# Designing a minibinder against the PRD domain-containing protein from Lactobacillales

Target, PRD domain-containing protein (possibly one domain of it): MQVTMTATTMVRDILSIISKFFGIVFDEESLNYQRIITHLQFFAQRYLKGEGSDEQDEFLYALVQGKYPKAFHCVERINEYLRQTQKQEMGIAEQIYLTIHIQRVVSEKKRIQS

Starting design, a 76-residue minibinder: MSELEELVEKLAERYAKKLRKSFADFDKEDAEEIYQLLLDNLKSKSDKEERDEAIEEFEELLEELEEEEEEEEEEQ

Predicted structure:
Amino acid sequence: MQVTMTATTMVRDILSIISKFFGIVFDEESLNYQRIITHLQFFAQRYLKGEGSDEQDEFLYALVQGKYPKAFHCVERINEYLRQTQKQEMGIAEQIYLTIHIQRVVSEKKRIQS
Amino acid sequence: MSELEELVEKLAERYAKKLRKSFADFDKEDAEEIYQLLLDNLKSKSDKEERDEAIEEFEELLEELEEEEEEEEEEQ
């Protein structure tokens, strides 16, 4: 049995880790903030239910790690928090998707399109 | 002219389909992010040899993902 924790508490703690890691204050009116909140709420539900993900995304995992290394490092800190509080790591697909969300939130510049 | 973009689009669609099964909040913007991530990776290869290797790798990944889909459909 996992330690009893609410999804709300988990989401709040993860947001705090991100904020402290990047030294930022979230813009709560930003679409990217709203998206990461929604994602974290779904993530917390999956994680607390033990609905882990797969490993078929090794290429995408390496690609995301190489392209967004600081965001990926933040995800490693979140994974450590989860290991310490819940004795369970975040799956690879979860790490990929969370890295992308974190990158969006910490990036102020719009992506340049051809 | 855009055979590379077609390959990236196909691969991105397969990844998006796979991720959508696992993530209820996966949406259209997320699918576009996967496409751009793959496209940017391919375009970052300034050396022709590196680009050819990336294309070959993308083709292998596409085949693997298509095989996974066939196996999942046959389990029904």
């Amino acid at each position: 049995m996992q330690v009893t924790m609410t999804a709300t508490t988990m989401v709040r703690d993860i947001l705090s880790i991100i904020s402290k890691f990047f030294g930022i204050v979230f813009d709560e009116e930003s679409l990217n903030y709203q998206r990461i909140i929604t994602h974290l709420q779904f993530f917390a539900q999956r994680y607390l239910k033990g609905e882990g993900s797969d490993e078929q995304d090794e290429f995408l995992y390496a690609l995301v790690q190489g392209k967004y290394p600081k965001a990926f490092h933040c995800v490693e800190r979140i994974n450590e928090y989860l290991r310490q509080t819940q004795k369970q790591e975040m799956g690879i697909a979860e790490q990929i998707y969370l890295t992308i969300h974190i990158q969006r939130v910490v990036s102020e510049k719009k992506r340049i399109q051809s | 002219m855009s055979e590379l973009e077609e390959l990236v689009e196909k691969l991105a669609e397969r990844y998006a389909k796979k991720l959508r099964k696992s993530f209820a909040d996966f949406d259209k913007e997320d699918a576009e992010e996967i496409y751009q991530l793959l496209l940017d990776n391919l375009k970052s290869k300034s050396d022709k040899e590196e680009r050819d290797e990336a294309i070959e790798e993308f083709e292998e990944l596409l085949e693997e993902l298509e095989e996974e889909e066939e196996e999942e459909e046959e389990e029904q």

Everything below, structures and effects alike, was computed by models; nothing has been tested at the bench.

## Helix 2 beside F59 and L63

The first mutant carried L38V and E69Q. L38 sat on the binder's helix 2 and made only slight contact with the target's F59 and L63. E69, on helix 3, had no lasting contact with the target.

The predicted binding change for L38V with E69Q was an increase, and the pair became the best design so far. V38 kept the same slight contacts, and Q69 still touched nothing on the target. Nearby, the binder's Y15 gained packing on the target's F59, while L37 exchanged Y68 for V64. These small shifts don't clearly explain the gain, and neither mutation can be credited alone.

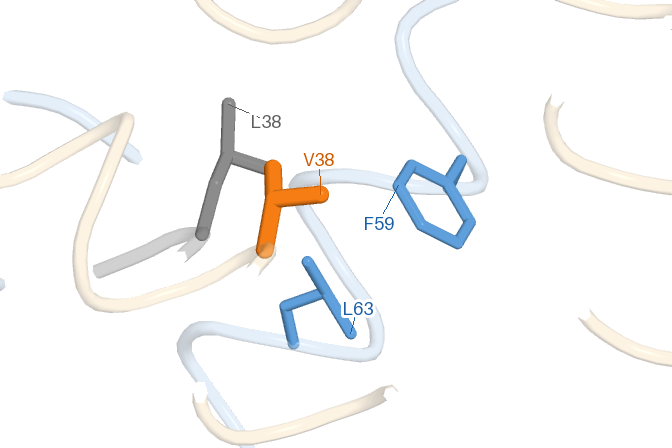
L38V beside the target's F59 and L63, with the old side chain in gray, the new one in orange and the target's residues in blue. Only one of the repeated predictions is pictured each time, with dashes for its possible hydrogen bonds; a bond that most other predictions lack is treated as absent in the text.

## The loop and the ends of the helices beside it

The next mutant combined S22H and D27Y. S22, near the end of helix 1, lightly touched the target's R46, S53 and E55. D27, in the loop between helices 1 and 2, formed a salt bridge with the target's R35.

Predicted binding verdict for S22H and D27Y in the binder: steady. The best design so far was kept. H22 gained an H-bond to the target's E94, and Y27 packed against R35 in place of the salt bridge. The binder's F26 lost its packing on Y97, and I34 its packing on L60. The new contacts may simply have offset the lost ones.

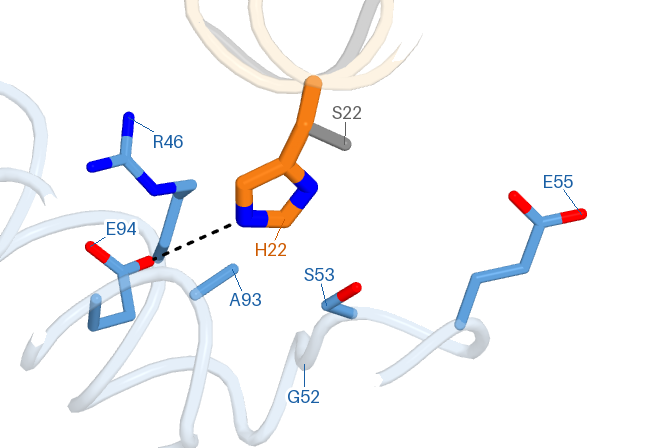
S22H, with the target's R46, G52, S53, E55, A93 and E94.

E29Y and D30Q came next, at the start of helix 2. E29 paired its negative charge with the target's R35, and its backbone H-bonded to R104. D30 H-bonded to the target's Y97, packed on it, and formed a salt bridge with R104.

E29Y and D30Q in the binder were predicted to weaken binding to the target severely, so neither was carried forward. Y29 packed on the target's R35, H101 and R104, but Q30 kept only its packing on Y97. The binder's E33 picked up a salt bridge with R104. Even so, the mutant had given up two negative charges facing arginines, which probably hurt it.

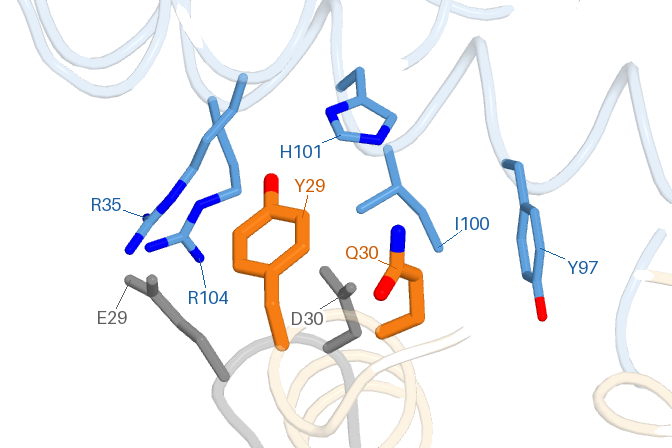
E29Y and D30Q, with the target's R35, Y97, I100, H101 and R104.

Another mutant joined F23L in the loop to V38E on helix 2. F23 packed across the target's H39, R46, A93, E94 and Y97, while V38 still only grazed F59 and L63.

The predicted binding change for F23L with V38E was a large decrease, and the best design so far stood. The model could not place this mutant reliably on the target, so its contacts can't be read. Leucine has no aromatic ring to cover the surface F23 had covered, and glutamate would bring charge to an apolar spot. Either could have contributed.

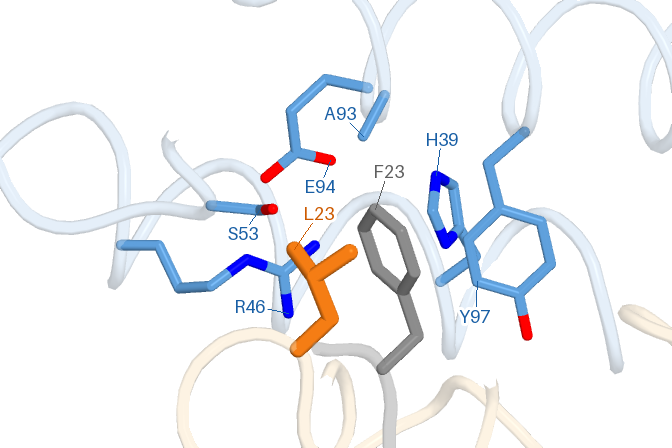
F23L, with the target's H39, R46, S53, A93, E94 and Y97.

S22L was then paired with E71A. S22 had its light contacts with the target's R46, S53 and E55, and E71, far along helix 3, had no lasting contact.

Predicted binding verdict, S22L and E71A in the binder: about the same, so the best design so far did not change. L22 lightly touched the target's R46 and A93, and A71 remained out of contact. The binder's D25 gained packing on Y97. Little had been at stake at either position, which fits the flat result.

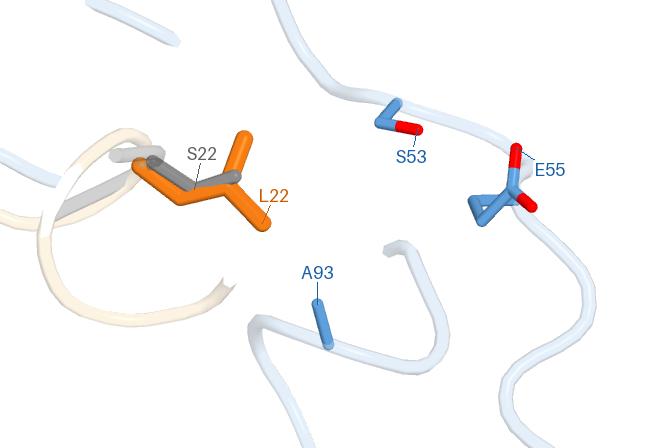
S22L, with the target's S53, E55 and A93.

The following mutant held D27F and D40R. D27 bridged to the target's R35, and D40, farther along helix 2, bridged to K67.

Together, D27F and D40R were predicted to weaken binding to the target by a wide margin, and they were dropped. No dependable placement came out of the model. D40R would have set a positive charge near the positive K67, a likely source of repulsion. D27Y had earlier been tolerated alongside S22H, so an aromatic at 27 is a less obvious culprit, though it can't be cleared.

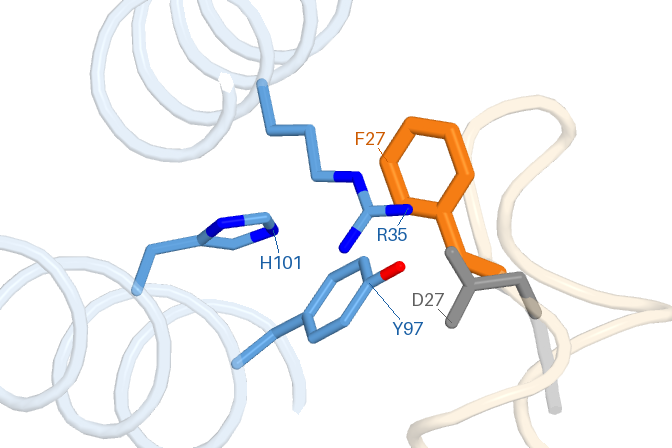
D27F, with the target's R35, Y97 and H101.

## Helix 1 facing D57, and the start of helix 2

K18F and V38T were made together. K18, on helix 1, packed on the target's E55 and D57 and formed a salt bridge with D57. V38 had its slight contacts with F59 and L63.

The predicted binding change for K18F with V38T was a strong decrease, and the best design so far was retained. F18 made no lasting contact with the target, while T38 packed on F59. The binder's Y15 shifted from F59 to D57, gaining an H-bond there, and L61 lost its packing on F59. The missing positive charge beside the target's acidic residues is the likeliest problem, though V38T was never separated from it.

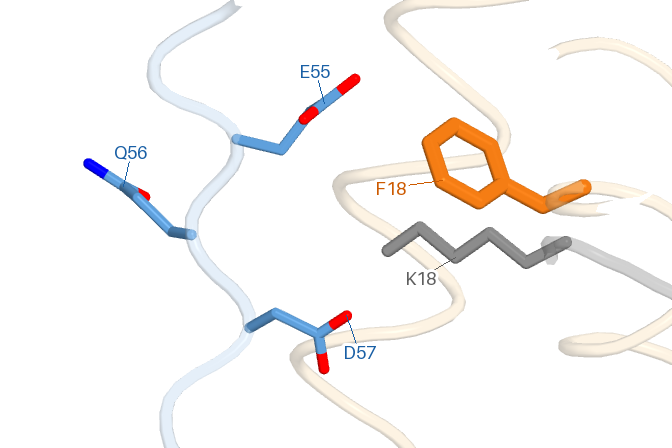
K18F, with the target's E55, Q56 and D57.

Positions 29 and 30 were changed again, this time as E29M and D30E. As before, E29 bridged to the target's R35 and its backbone H-bonded to R104, while D30 engaged Y97 and R104.

Predicted binding verdict for E29M and D30E in the binder: much worsened. The best design so far remained in place. The model gave no pose worth reading contacts from. D30E kept the negative charge and E29M removed one, so losing the charge opposite R35 may have mattered. The longer acid at position 30 may also have fitted poorly.

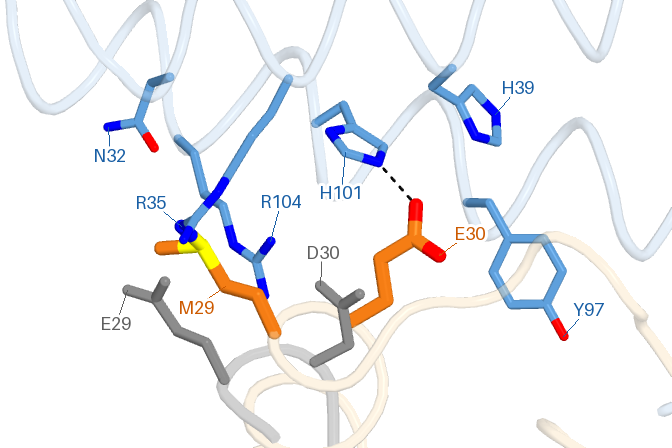
D30E and E29M, with the target's N32, R35, H39, Y97, H101 and R104.

## The loop, L11 and L37

F23L returned, now with L37S. F23 covered the target's H39, R46, A93, E94 and Y97. L37, midway along helix 2, packed on L63, V64 and K67.

F23L and L37S in the binder were predicted to weaken binding to the target heavily, and they went no further. Again the model found no trustworthy placement. Both mutations reduced apolar bulk, and serine is also polar, so a loss of apolar contact is a reasonable guess.

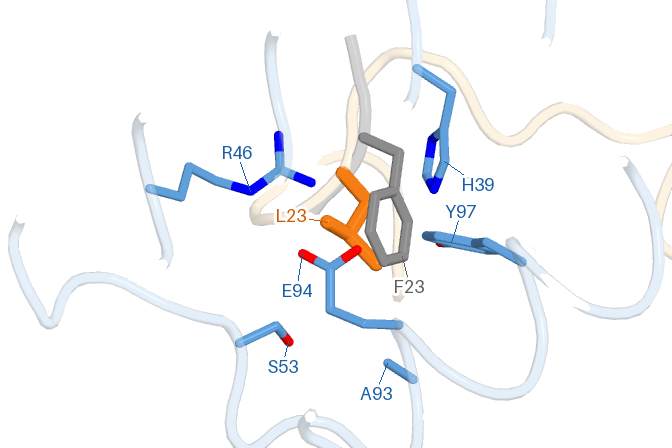
F23L, with the target's H39, R46, S53, A93, E94 and Y97.

L37 was changed once more in a mutant with F26Y and L37R. F26, in the loop, packed on the target's Y97, and L37 lay against L63, V64 and K67.

The predicted binding change for F26Y with L37R was a large decrease, leaving the best design so far as it was. The mutant's placement was too uncertain to interpret. F26Y only added a hydroxyl, whereas L37R put a positive charge close to the target's K67. That makes L37R the stronger suspect, not a proven cause.

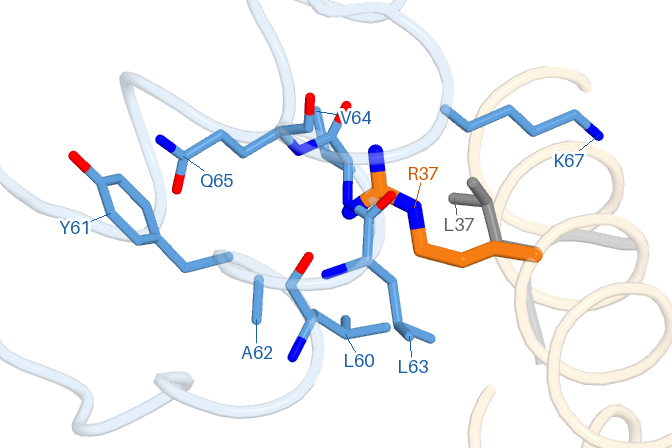
L37R laid onto the earlier design's pose, with the target's L60, Y61, A62, L63, V64, Q65 and K67.

L11M and L37F followed. L11, on helix 1, slightly touched the target's F59, and L37 had its packing on L63, V64 and K67.

Predicted binding verdict, L11M and L37F in the binder: far worse. The best design so far was kept. With no reliable pose, the contacts offer no explanation. Phenylalanine is apolar like leucine but larger, so the space around L37 may have been too tight for it.

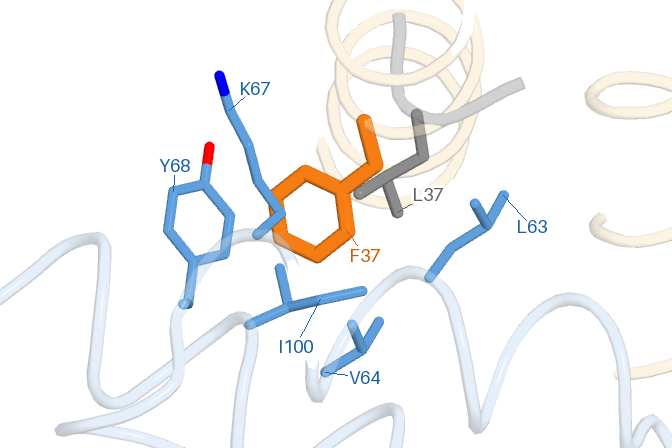
L37F, with the target's L63, V64, K67, Y68 and I100.

## The helix 3 contact with F59

N41M and F58W were tried as a pair. N41, on helix 2, packed on the target's L63, and F58, on helix 3, packed on F59.

N41M and F58W in the binder were predicted to weaken binding to the target, though not drastically, and were not adopted. Both new side chains packed on the same target residues as the old ones. The binder's L37 moved from V64 to Y68. The contact list doesn't account for the drop.

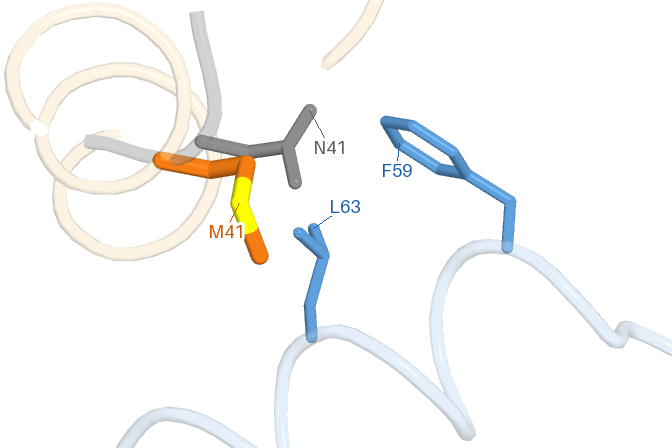
N41M, with the target's F59 and L63.

The next mutant combined I34A and F58D. I34, on helix 2, packed on the target's L60, and F58 packed on F59.

The predicted binding change for I34A with F58D was a steep decrease, so the best design so far carried on. The model did not settle on a convincing placement. Alanine would leave less apolar surface for L60, and aspartate would set a charge against the aromatic F59. The two effects can't be told apart.

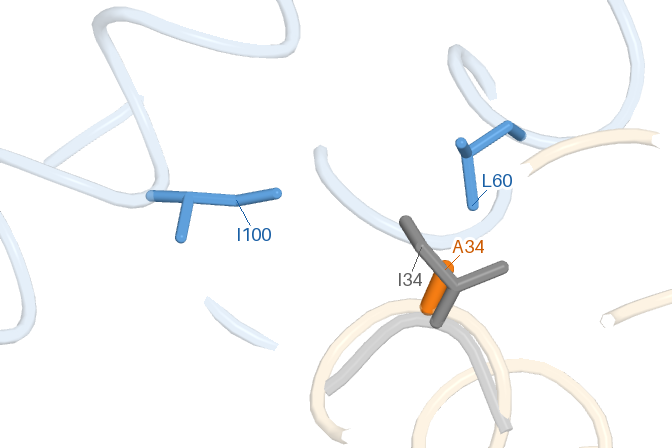
I34A, with the target's L60 and I100.

## The loop and the ends of helices 1 and 2

F23M was paired with D30N. F23 spanned the target's H39, R46, A93, E94 and Y97, while D30 held Y97 and R104.

Predicted binding verdict for F23M and D30N in the binder: sharply worsened. Neither mutation was carried forward. M23 still packed on the target's A93, E94 and Y97 but lost H39 and R46. N30 H-bonded to H101 and lost its contacts with Y97 and R104. The binder's D25 also lost a backbone H-bond to Y97. The missing charge at 30 and the missing ring at 23 are both plausible causes.

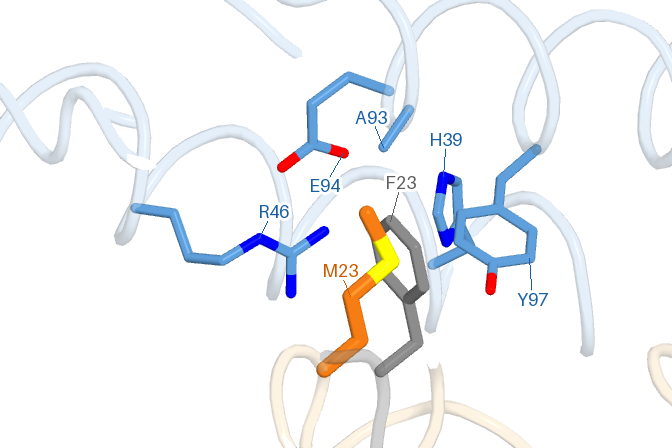
F23M, with the target's H39, R46, A93, E94 and Y97.

S22K and K48E came together. S22 lightly touched the target's R46, S53 and E55, and K48, on helix 3, had no lasting contact.

S22K and K48E in the binder were predicted to leave binding to the target much as it was, and the best design so far stayed. K22 packed on the target's A93, and E48 remained clear of the target. Neither position seems to have carried much of the interface.

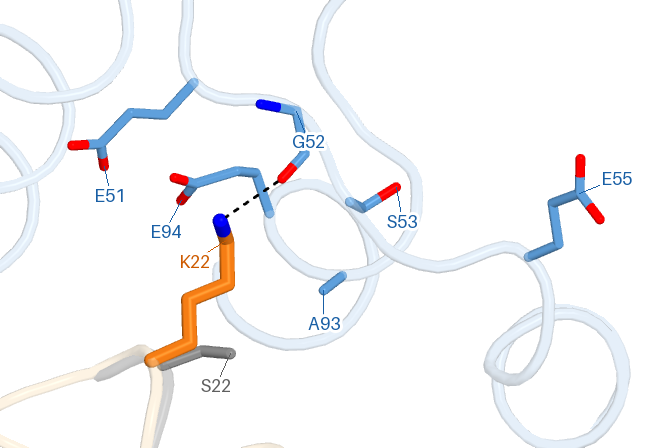
S22K, with the target's E51, G52, S53, E55, A93 and E94.

## Helix 2 from E33 to V38, and L19 on helix 1

E33F was combined with F58I. E33 H-bonded to the target's Y68 and packed on Y68 and I100, and F58 packed on F59.

The predicted binding change for E33F with F58I was a decrease, clear but not among the largest, and the best design so far held. F33 packed on the target's Y68, I100, Q103 and R104, and I58 stayed on F59. Yet the H-bond to Y68 was gone, as was the salt bridge between the binder's K18 and D57. The extra packing may not have repaid those polar losses.

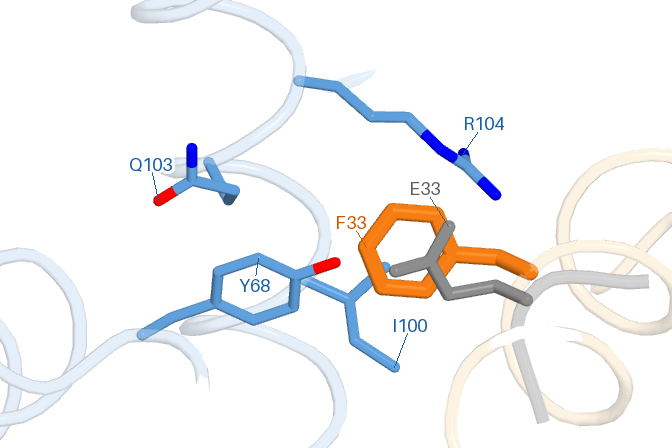
E33F, with the target's Y68, I100, Q103 and R104.

L37A and V38P changed two neighbors on helix 2. L37 packed on the target's L63, V64 and K67, and V38 made slight contact with F59 and L63.

Predicted binding verdict, L37A and V38P in the binder: greatly worsened. The best design so far was unchanged. The model offered no firm placement. Proline disfavors the middle of a helix, so V38P may have disturbed helix 2 itself, while L37A removed apolar bulk.

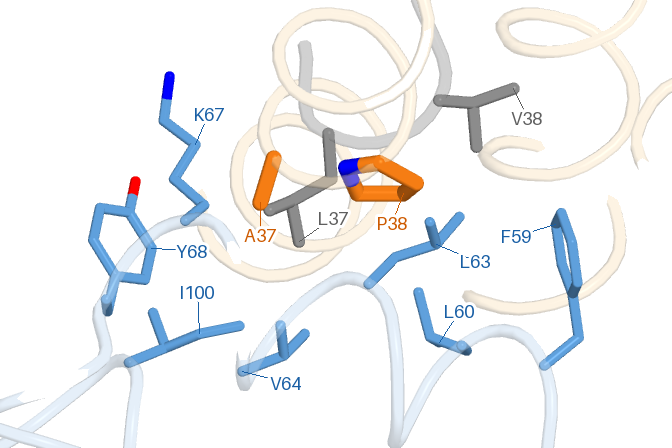
L37A and V38P, with the target's F59, L60, L63, V64, K67, Y68 and I100.

L19F and E33T made up the next mutant. L19, on helix 1, slightly touched the target's L60 and A93. E33 H-bonded to Y68 and packed on Y68 and I100.

L19F and E33T in the binder were predicted to strengthen binding to the target, and the pair became the best design so far. F19 packed on the target's L60, A93 and I96. T33 stayed on I100 and exchanged its H-bond to Y68 for one to R104. The binder's Y15 and E68 each gained an H-bond to Q56, while L37 moved from L63 and V64 to Y68. The larger apolar surface of F19 probably helped, but the share owed to E33T is unknown.

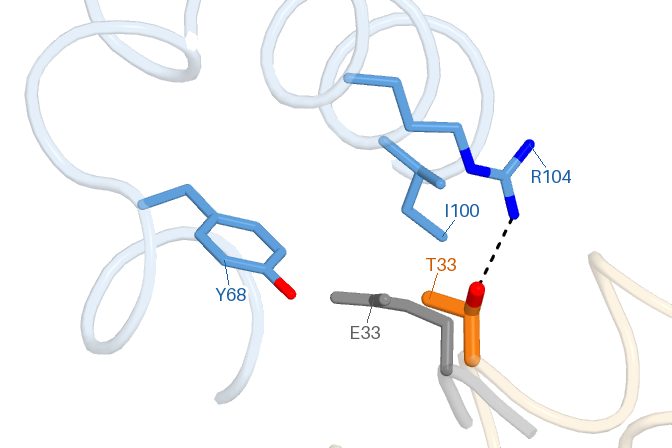
E33T, with the target's Y68, I100 and R104.

## The final design

This last mutant was the best overall. It differed from the starting design by L19F, E33T, L38V and E69Q, and the model placed it confidently on the target.

Final design: MSELEELVEKLAERYAKKFRKSFADFDKEDAETIYQLVLDNLKSKSDKEERDEAIEEFEELLEELEEEQEEEEEEQ

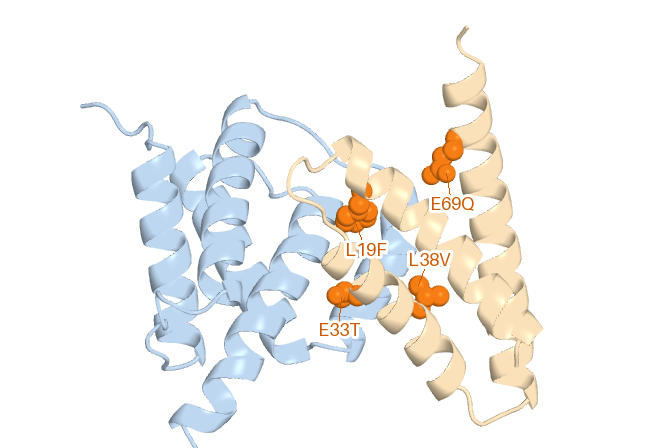
The whole final complex, with the target in pale blue, the binder in pale orange and the side chains that differ from the start as orange spheres.

## What this target wants from a binder

The predictions favored a binder that matches charge at the rim and supplies apolar bulk between. Because every mutant carried two mutations, most of these lessons point to a position without proving it.

Acidic residues suited the start of helix 2. E29 faced the target's R35, and D30 faced Y97 and R104; every mutant that changed them was predicted to be far worse. Even D30E failed, though E29M came with it. K18 suited the acidic patch around D54 and D57, and D40 suited K67. The predictions advise against removing or reversing these charges.

In the loop, F23 appeared to need its aromatic ring: leucine and methionine both fell well short, always with a partner mutation. On helix 2, L37 looked equally demanding, since serine, arginine, phenylalanine and alanine all came with large predicted losses. I34 likely needs its bulk against L60. At position 38 valine was accepted, while glutamate, threonine and proline each appeared in much weaker mutants.

F58 was best left as phenylalanine against the target's F59. Tryptophan and isoleucine came with plain losses and aspartate with a large one. Position 19 favored a larger apolar side chain reaching L60, A93 and I96. Position 33 seemed to prefer a small polar residue to a bulky aromatic one.

Some positions gave more freedom. S22 accepted histidine, leucine and lysine with no real predicted change, and so is a reasonable place to adjust other properties. D27 accepted tyrosine, but phenylalanine appeared only in a failed pair with D40R, so its tolerance remains uncertain.